# Reading a nanobody interface, one side chain at a time

The target is a FimD/PapC C-terminal domain-containing protein from Gammaproteobacteria.

Target sequence: MKFETDQRRPFQLRAQRADGAPLPFGAEVKDENDRSVGFVGQASVLYLRAEQPPTALTVQLRDGRCHIAKPTLALDASPGVCR

Starting nanobody, numbered sequentially along the chain: QVQLQESGGGLVAAGGSLRLSCAASGNIFRIIETGWYRQAPGKERELVASITRDGRTDYADSVKGRFTISRDNAKNTVYLAMASLKPEDTAVYYCAALGVGRGSGSGSGYDIYFYWGQGTQVTVSS

Computed backbone of the complex, before any changes:
Amino acid sequence: MKFETDQRRPFQLRAQRADGAPLPFGAEVKDENDRSVGFVGQASVLYLRAEQPPTALTVQLRDGRCHIAKPTLALDASPGVCR
Amino acid sequence: QVQLQESGGGLVAAGGSLRLSCAASGNIFRIIETGWYRQAPGKERELVASITRDGRTDYADSVKGRFTISRDNAKNTVYLAMASLKPEDTAVYYCAALGVGRGSGSGSGYDIYFYWGQGTQVTVSS
């Protein structure tokens, strides 16, 4: 009998704040259902793992949060803008 | 379960040097990036330096030219070499790692986590 296999897939994207500043290293990232899916790494690269491609992201900041609607989950795309 | 252990803190005179170490152990699938934070009394915790798995480094402006982050893949250890220390560098220094690991609770899959060490005190006397 086989137990469950990991169904989560890796996704990565670049992102930035509305003013173009990088997102802070270590910030938590949640999906459209408020589930934690990853964290912000160096150079504002978001490292994510989820079963399905997230359709929206929320980045948790020290003094609030910002949202990326309809993110393109690829490193070679234009940076997602977190508003 | 991943554990990060800092070492190398202590008391040093201004102008002196210290090297901090961060050793990662436990059930780690992969460490993606490691960083050093510091928190002085009454201040917010701030990122000091970070390093990627492939060796790219980044530094806070306040420490550029004085601090160097590096890693030893064979020992699974990241270092922060601190030179030309100033009293304003006095803080608890924390190692943090962005990695892939297994969570507890309902799922048995791998997730992205941000792990923290317990901290090591650095005190720079004037």
């Amino acid at each position: 009998m086989k137990f469950e296999t990991d169904q989560r897939r890796p996704f990565q994207l670049r992102a930035q704040r509305a003013d173009g500043a990088p997102l802070p290293f270590g910030a938590e990232v949640k999906d459209e259902n408020d589930r934690s899916v990853g964290f912000v790494g160096q150079a504002s690269v978001l490292y994510l793992r989820a079963e399905q491609p997230p359709t929206a992201l929320t980045v948790q900041l020290r003094d609030g949060r910002c949202h990326i609607a309809k993110p393109t989950l690829a490193l070679d795309a234009s940076p997602g803008v977190c508003r | 379960q991943v554990q990060l252990q800092e070492s190398g803190g202590g008391l040093v005179a201004a102008g002196g040097s210290l090297r901090l170490s961060c050793a990662a152990s436990g059930n780690i699938f992969r460490i993606i990036e490691t960083g050093w934070y510091r928190q002085a009394p009454g201040k917010e915790r701030e990122l000091v330096a970070s390093i990627t798995r492939d060796g790219r480094t980044d530094y806070a402006d306040s420490v550029k030219g004085r601090f160097t982050i590096s890693r030893d893949n064979a020992k699974n250890t990241v270092y922060l070499a601190m030179a030309s220390l100033k009293p304003e560098d006095t803080a608890v220094y924390y190692c943090a790692a962005l990695g892939v690991g297994r969570g507890s609770g309902s799922g048995s899959g791998y997730d992205i986590y941000f792990y923290w060490g317990q901290g090591t005190q650095v005190t720079v006397s004037s």

Every structure and binding effect here is a computed estimate that only experiment could confirm.

## CDR3 and CDR1

Binder Tyr110, in CDR3, hydrogen-bonds through its backbone to target Asp6 and Arg49. Does the Tyr110Leu variant improve predicted binding? Yes, and it becomes the template, the best design so far, on which further edits are made. Leucine keeps both backbone bonds, so the contacts do not explain the gain.

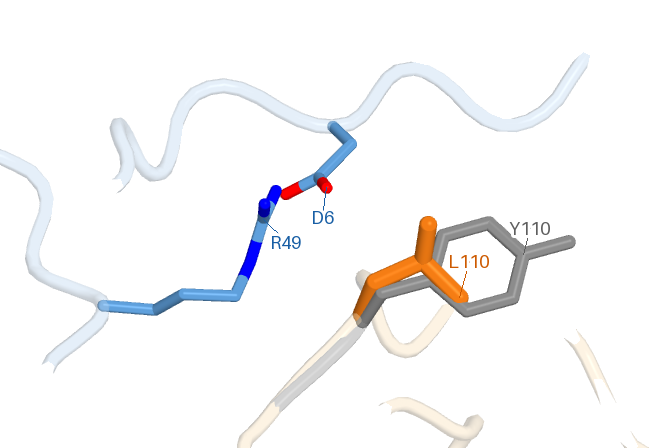
Tyr110Leu beside target Asp6 and Arg49, with the old side chain gray, the new one orange and target residues blue. Here and below, any dashes link polar atoms that lie close in one sampled model; the description keeps to bonds found in a majority of the models.

Binder Leu98, also in CDR3, rests against the rings of target Phe39 and Tyr47. How would you characterise the effect of Leu98Trp? Very unfavourable: predicted binding suffers badly. The variant cannot be placed reliably on the target. Tryptophan is probably too bulky for a space that leucine fits.

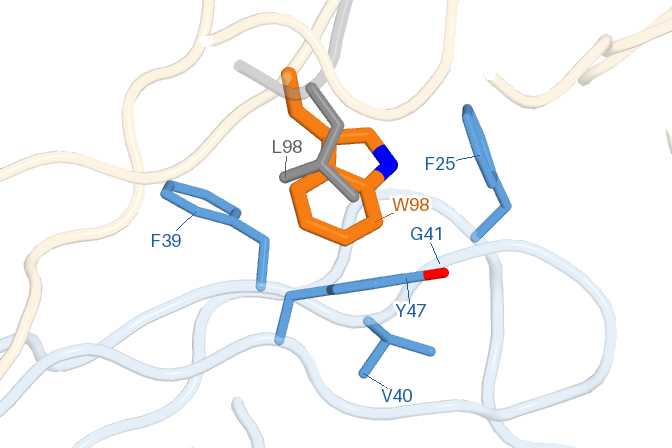
Leu98Trp, laid onto the template's pose, with target Phe25, Phe39 and Tyr47.

Binder Gly35, in CDR1, just grazes target Phe25. What is the predicted effect of Gly35Ser? Negative, and strongly so. No dependable binding arrangement emerges. Having no side chain, glycine may leave room for the target's ring that even a small serine would crowd.

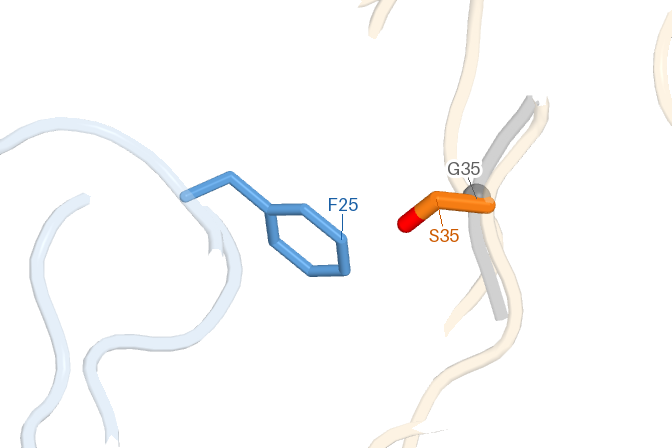
Gly35Ser, laid onto the template's pose, near target Phe25.

## CDR2 around the target's Gln42

The backbone of binder Arg56 hydrogen-bonds to target Gln42. Is the Arg56Pro variant likely to gain or lose affinity? It is predicted to lose a great deal, and its position on the target becomes uncertain. Proline restricts the backbone and has no amide hydrogen, so it may spoil the geometry that this bond needs.

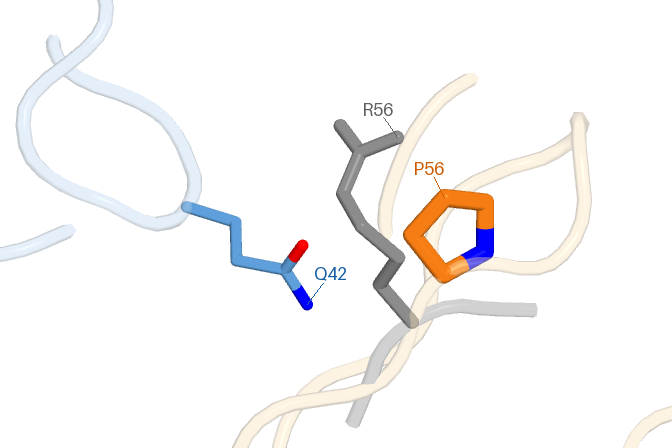
Arg56Pro near target Gln42.

Binder Ser50 lies against target Phe25 and hydrogen-bonds to target Gln42 through both backbone and side chain. Does Ser50Gln weaken or strengthen the modelled grip? It weakens it severely, leaving no trustworthy picture of the complex. Glutamine can also form hydrogen bonds, but it is probably too long for a spot so close to two target residues.

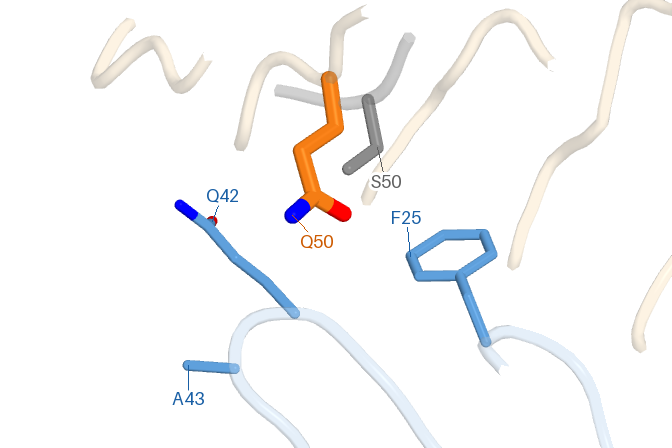
Ser50Gln with target Phe25, Gln42 and Ala43.

Next door, binder Ile51 only brushes target Gln42. Is predicted binding gained or reduced with Ile51Leu? Much reduced. Leucine makes no lasting contact, and the effects spread. Binder Thr34 gains a backbone bond to Gln42, and binder Leu98 reaches target Phe25. However, binder Tyr37 loses its bond to Phe25's backbone, binder Leu47 leaves Phe25, and binder Glu33 leaves target Gly41. Isoleucine probably supports the nanobody's binding face from within.

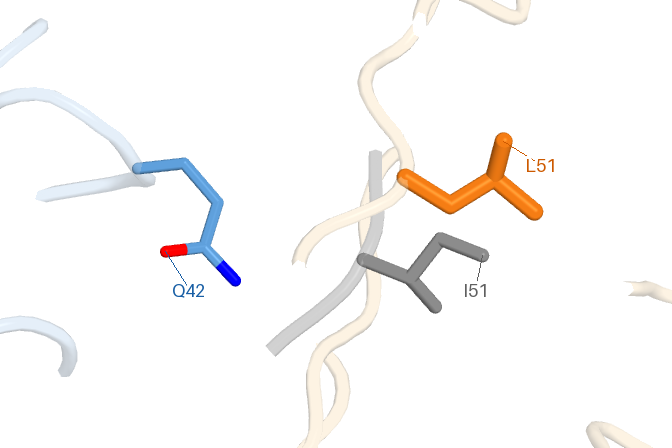
Ile51Leu near target Gln42.

Binder Asp58 sits against target Gln42. Is the Asp58His variant an improvement? No, it is a large predicted regression, and the binder finds no convincing placement. Replacing a short acidic group with a larger, mostly neutral ring could disturb either the fit or the local charge.

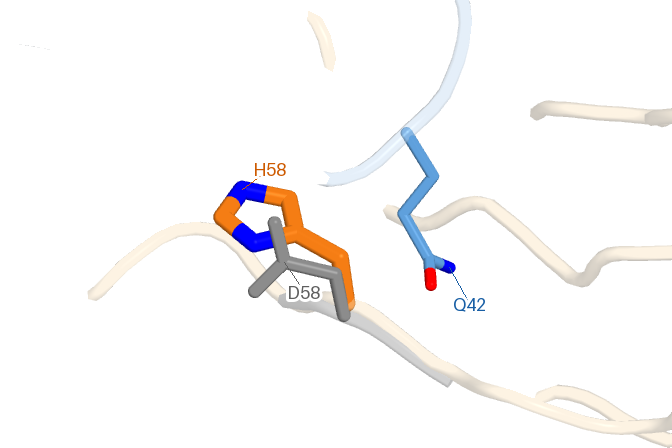
Asp58His, laid onto the template's pose, beside target Gln42.

Asp58Gln offers target Gln42 a flexible amide in place of that same aspartate. How should we describe its effect? Unfavourable: predicted binding falls sharply. Glutamine still touches Gln42, so contact alone is not enough. Both replacements are larger than aspartate and lack its negative charge, and either difference could be responsible.

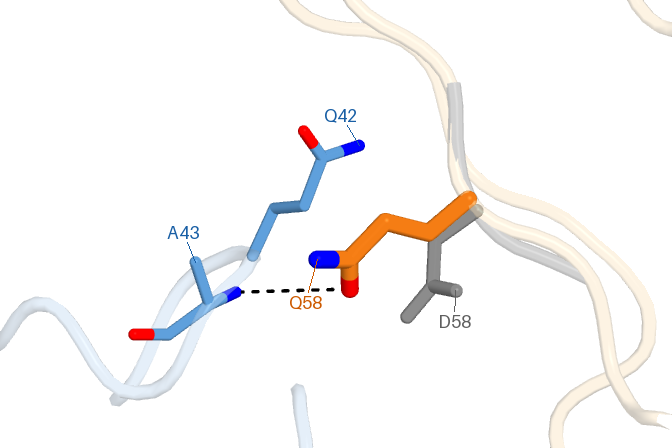
Asp58Gln with target Gln42 and Ala43.

## CDR3 along the target's strands

Binder Tyr113 makes only glancing contact with target Phe39. What does Tyr113Lys do to predicted binding? Its effect is positive, and the edit joins Leu110 in the template. Lysine touches Phe39 just as lightly, so the contacts offer no explanation. A flexible, charged side chain may simply suit this marginal position better.

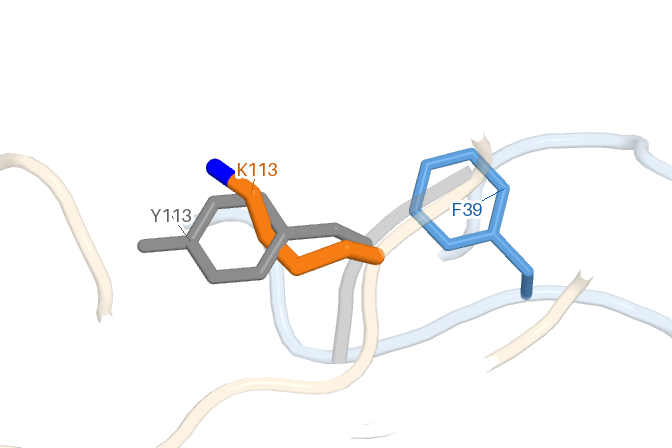
Tyr113Lys near target Phe39.

Binder Gly103 has no persistent contact with the target. Should we expect Gly103Ser to gain or lose affinity? Neither; predicted affinity holds, and the template keeps glycine. Serine adds a hydrogen bond to target Arg8, and binder Asp111 settles against that arginine too. A bond in a flexible loop may barely repay the cost of ordering the loop and displacing water.

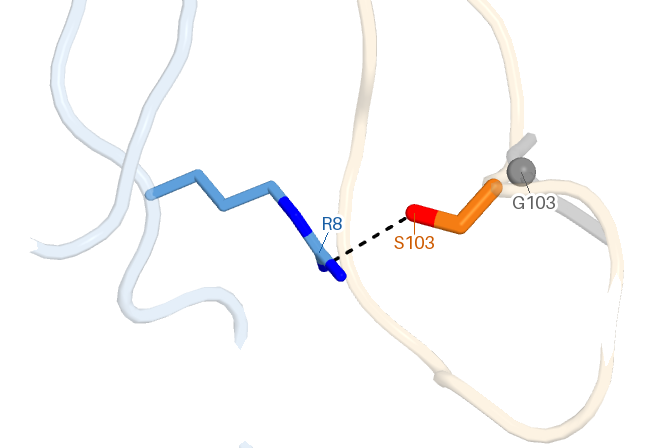
Gly103Ser beside target Arg8.

Binder Ile112 nestles among target Gly38, Phe39, Tyr47, Leu48 and Arg49. Does Ile112Leu loosen or tighten the grip? It loosens it greatly in the prediction. Leucine meets all the same residues, which points to shape as the likely cause. Isoleucine branches at the beta carbon, next to the backbone, while leucine branches one carbon farther out and may sit awkwardly against these strands.

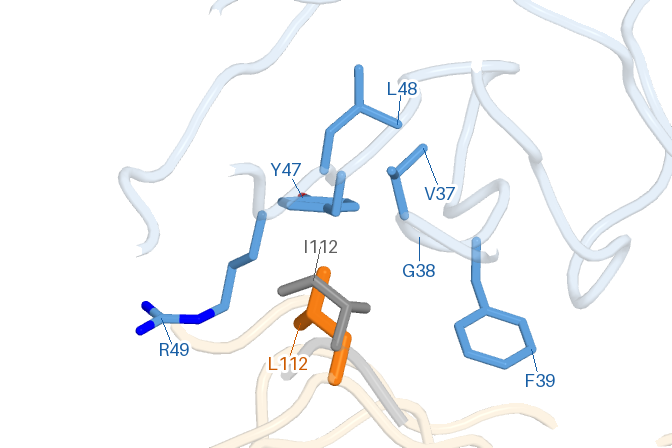
Ile112Leu among target Gly38, Phe39, Tyr47, Leu48 and Arg49.

Binder Ala96, at the base of CDR3, stays clear of the target. Is binding gained or reduced with Ala96Val? Gained, according to the prediction, and valine enters the template alongside Leu110 and Lys113. It lightly touches target Phe25, while binder Tyr37 stops pressing against that residue but keeps its bond to the backbone. Valine may fill a small gap beside the ring or steady the base of the loop.

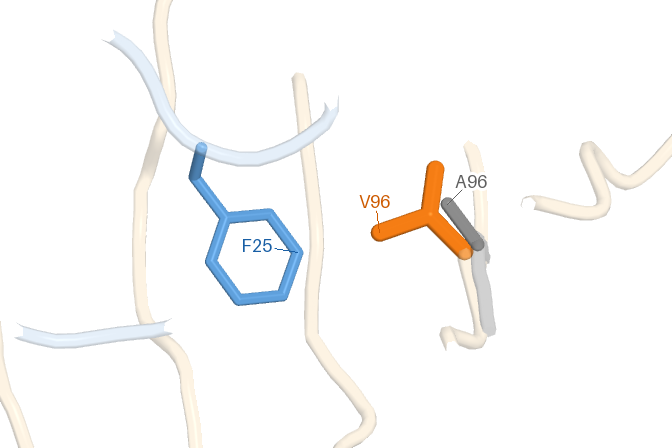
Ala96Val near target Phe25.

Binder Lys113 skims target Phe39. Does the Lys113Arg variant represent an improvement? No; predicted binding is neither better nor worse, so lysine stays. Arginine makes the same faint contact. The two long, positive side chains seem interchangeable, which suggests that neither forms a specific interaction here.

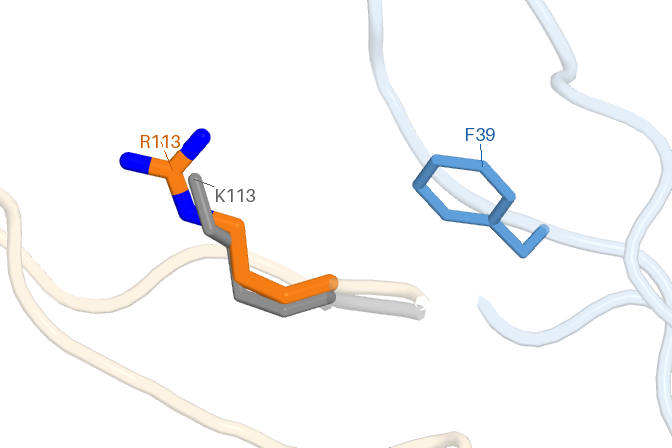
Lys113Arg near target Phe39.

Binder Leu110 holds target Asp6 and Arg49 through its backbone. What kind of effect does Leu110Phe have? A neutral one: predicted binding is about the same, and leucine is retained. Both bonds persist. Since a ring is tolerated, the original tyrosine's drawback may have been its hydroxyl, although tyrosine and phenylalanine were not compared in the same template.

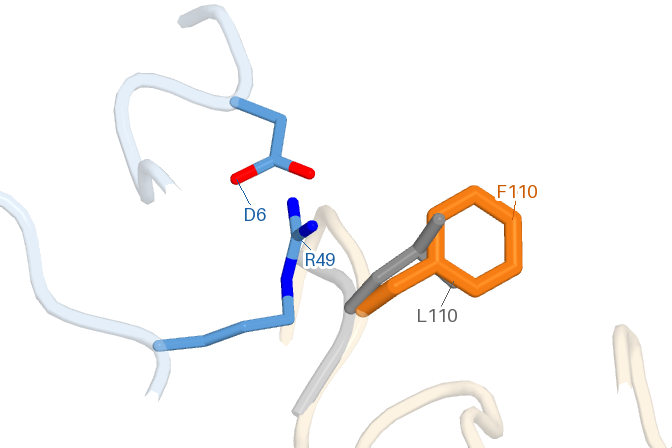
Leu110Phe beside target Asp6 and Arg49.

Return to binder Leu98, against target Phe39 and Tyr47. What verdict sums up Leu98Asp? Negative, by a wide predicted margin. The complex can no longer be modelled with confidence. Aspartate branches much as leucine does, but it probably pays heavily for shedding water beside two aromatic rings. Avoiding bulk appears insufficient; the side chain also needs to be nonpolar.

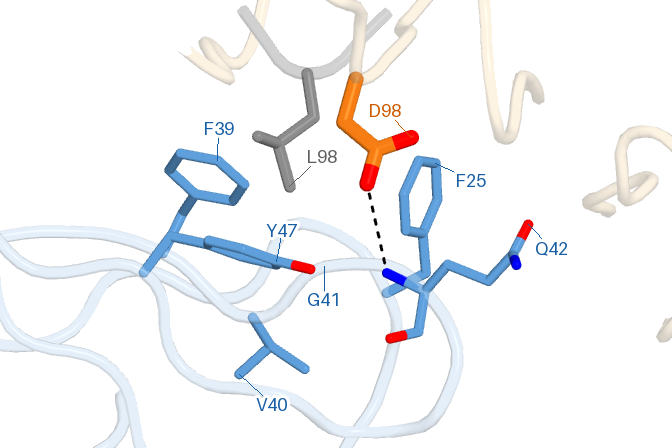
Leu98Asp with target Phe25, Phe39 and Tyr47.

## The contacts with target Gln42, Tyr47 and Arg8

In the current template, binder Arg56 hydrogen-bonds to target Gln42 through its side chain as well as its backbone. Is Arg56Thr likely to gain or lose affinity? Neither is predicted, and arginine remains. Threonine gives up the side-chain bond and keeps the backbone one. Set beside proline, this suggests that the backbone is what matters at position 56.

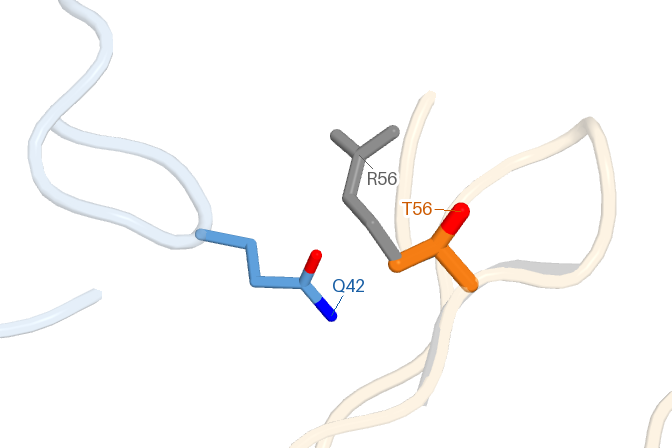
Arg56Thr near target Gln42.

Leu98Arg puts a long, positive side chain where the binder's leucine meets target Phe39 and Tyr47. Does it weaken or strengthen the hold? The modelled hold is far weaker. Arginine keeps Tyr47 but loses Phe39, and the binder shifts. Binder Ile32 and Glu33 both lose Tyr47, including Glu33's hydrogen bond. A new salt bridge from binder Asp111 to target Arg49 and a contact from binder Phe114 to target Val40 do not compensate. All three replacements suggest that this site needs a compact hydrophobic residue.

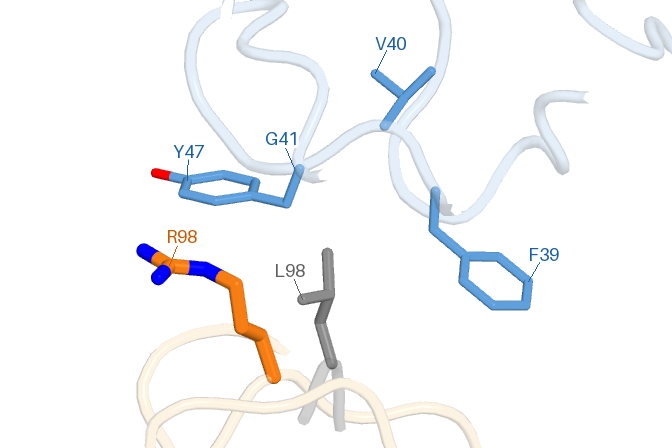
Leu98Arg with target Phe39, Val40, Gly41 and Tyr47.

Ile112Val trims one carbon from the binder residue that meets target Gly38, Phe39, Tyr47, Leu48 and Arg49. Is binding gained or reduced? Neither; it is essentially unchanged in the prediction, and the template keeps isoleucine. Valine preserves the same contacts. It shares isoleucine's beta branch, which leucine lacks, supporting the idea that branching matters more here than size.

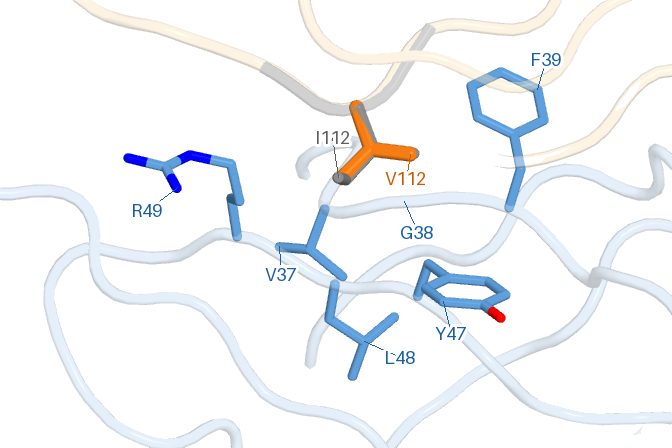
Ile112Val among target Gly38, Phe39, Tyr47, Leu48 and Arg49.

Binder Asp111 forms a salt bridge with target Arg8. Does the Asp111Tyr variant improve on the template? No; predicted binding is about level, so aspartate stays. The tyrosine lies against Arg8, and binder Leu110 gains a backbone bond to that arginine. These contacts may make up for the lost charge pair.

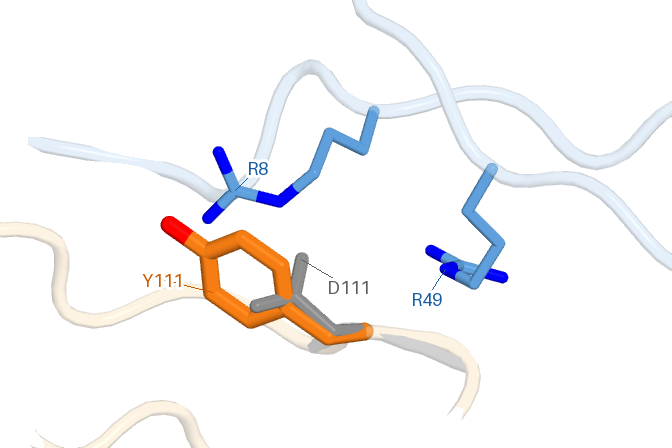
Asp111Tyr with target Arg8 and Arg49.

## What the target wants

The best design carries Ala96Val, Tyr110Leu and Tyr113Lys. Its predicted binding is far better than the starting nanobody's, and its interface is modelled with confidence.

Final sequence: QVQLQESGGGLVAAGGSLRLSCAASGNIFRIIETGWYRQAPGKERELVASITRDGRTDYADSVKGRFTISRDNAKNTVYLAMASLKPEDTAVYYCVALGVGRGSGSGSGLDIKFYWGQGTQVTVSS

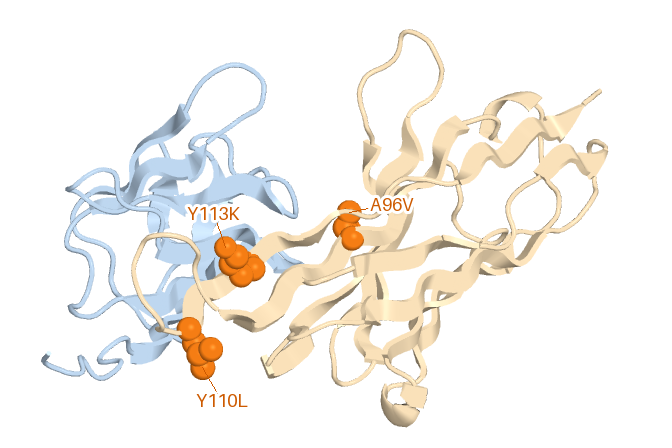
The final complex, with the target pale blue, the binder pale orange and the side chains that differ from the start as orange spheres.

The predictions favor a closely fitted nonpolar surface over the target's Phe25, Phe39 and Tyr47. On the binder, that means leucine at 98, beta-branched isoleucine or valine at 112, valine over alanine at 96, and glycine at 35. Binder Ile32, Leu47 and Phe114 also cover these rings, while Glu33 and Tyr37 add hydrogen bonds and Glu44 pairs with target Arg62, though none of these was varied.

Around target Gln42, the predictions favor the existing CDR2: a small Ser50, a supporting Ile51, a short, acidic Asp58, and a backbone at 56 that can hydrogen-bond, as with arginine or threonine.

The rest of CDR3 allows more choice. Leucine or phenylalanine suits binder position 110, whose backbone holds target Asp6 and Arg49, and lysine or arginine suits 113. Facing target Arg8, aspartate or tyrosine serves at 111, and glycine or serine at 103.

The predictions argue against bulk or charge at 98, larger side chains at 35, 50 and 58, proline at 56, and leucine in place of isoleucine at 51 or 112. They favor preserving the fit at the center and seeking gains at its edges, where an extra hydrogen bond alone need not help.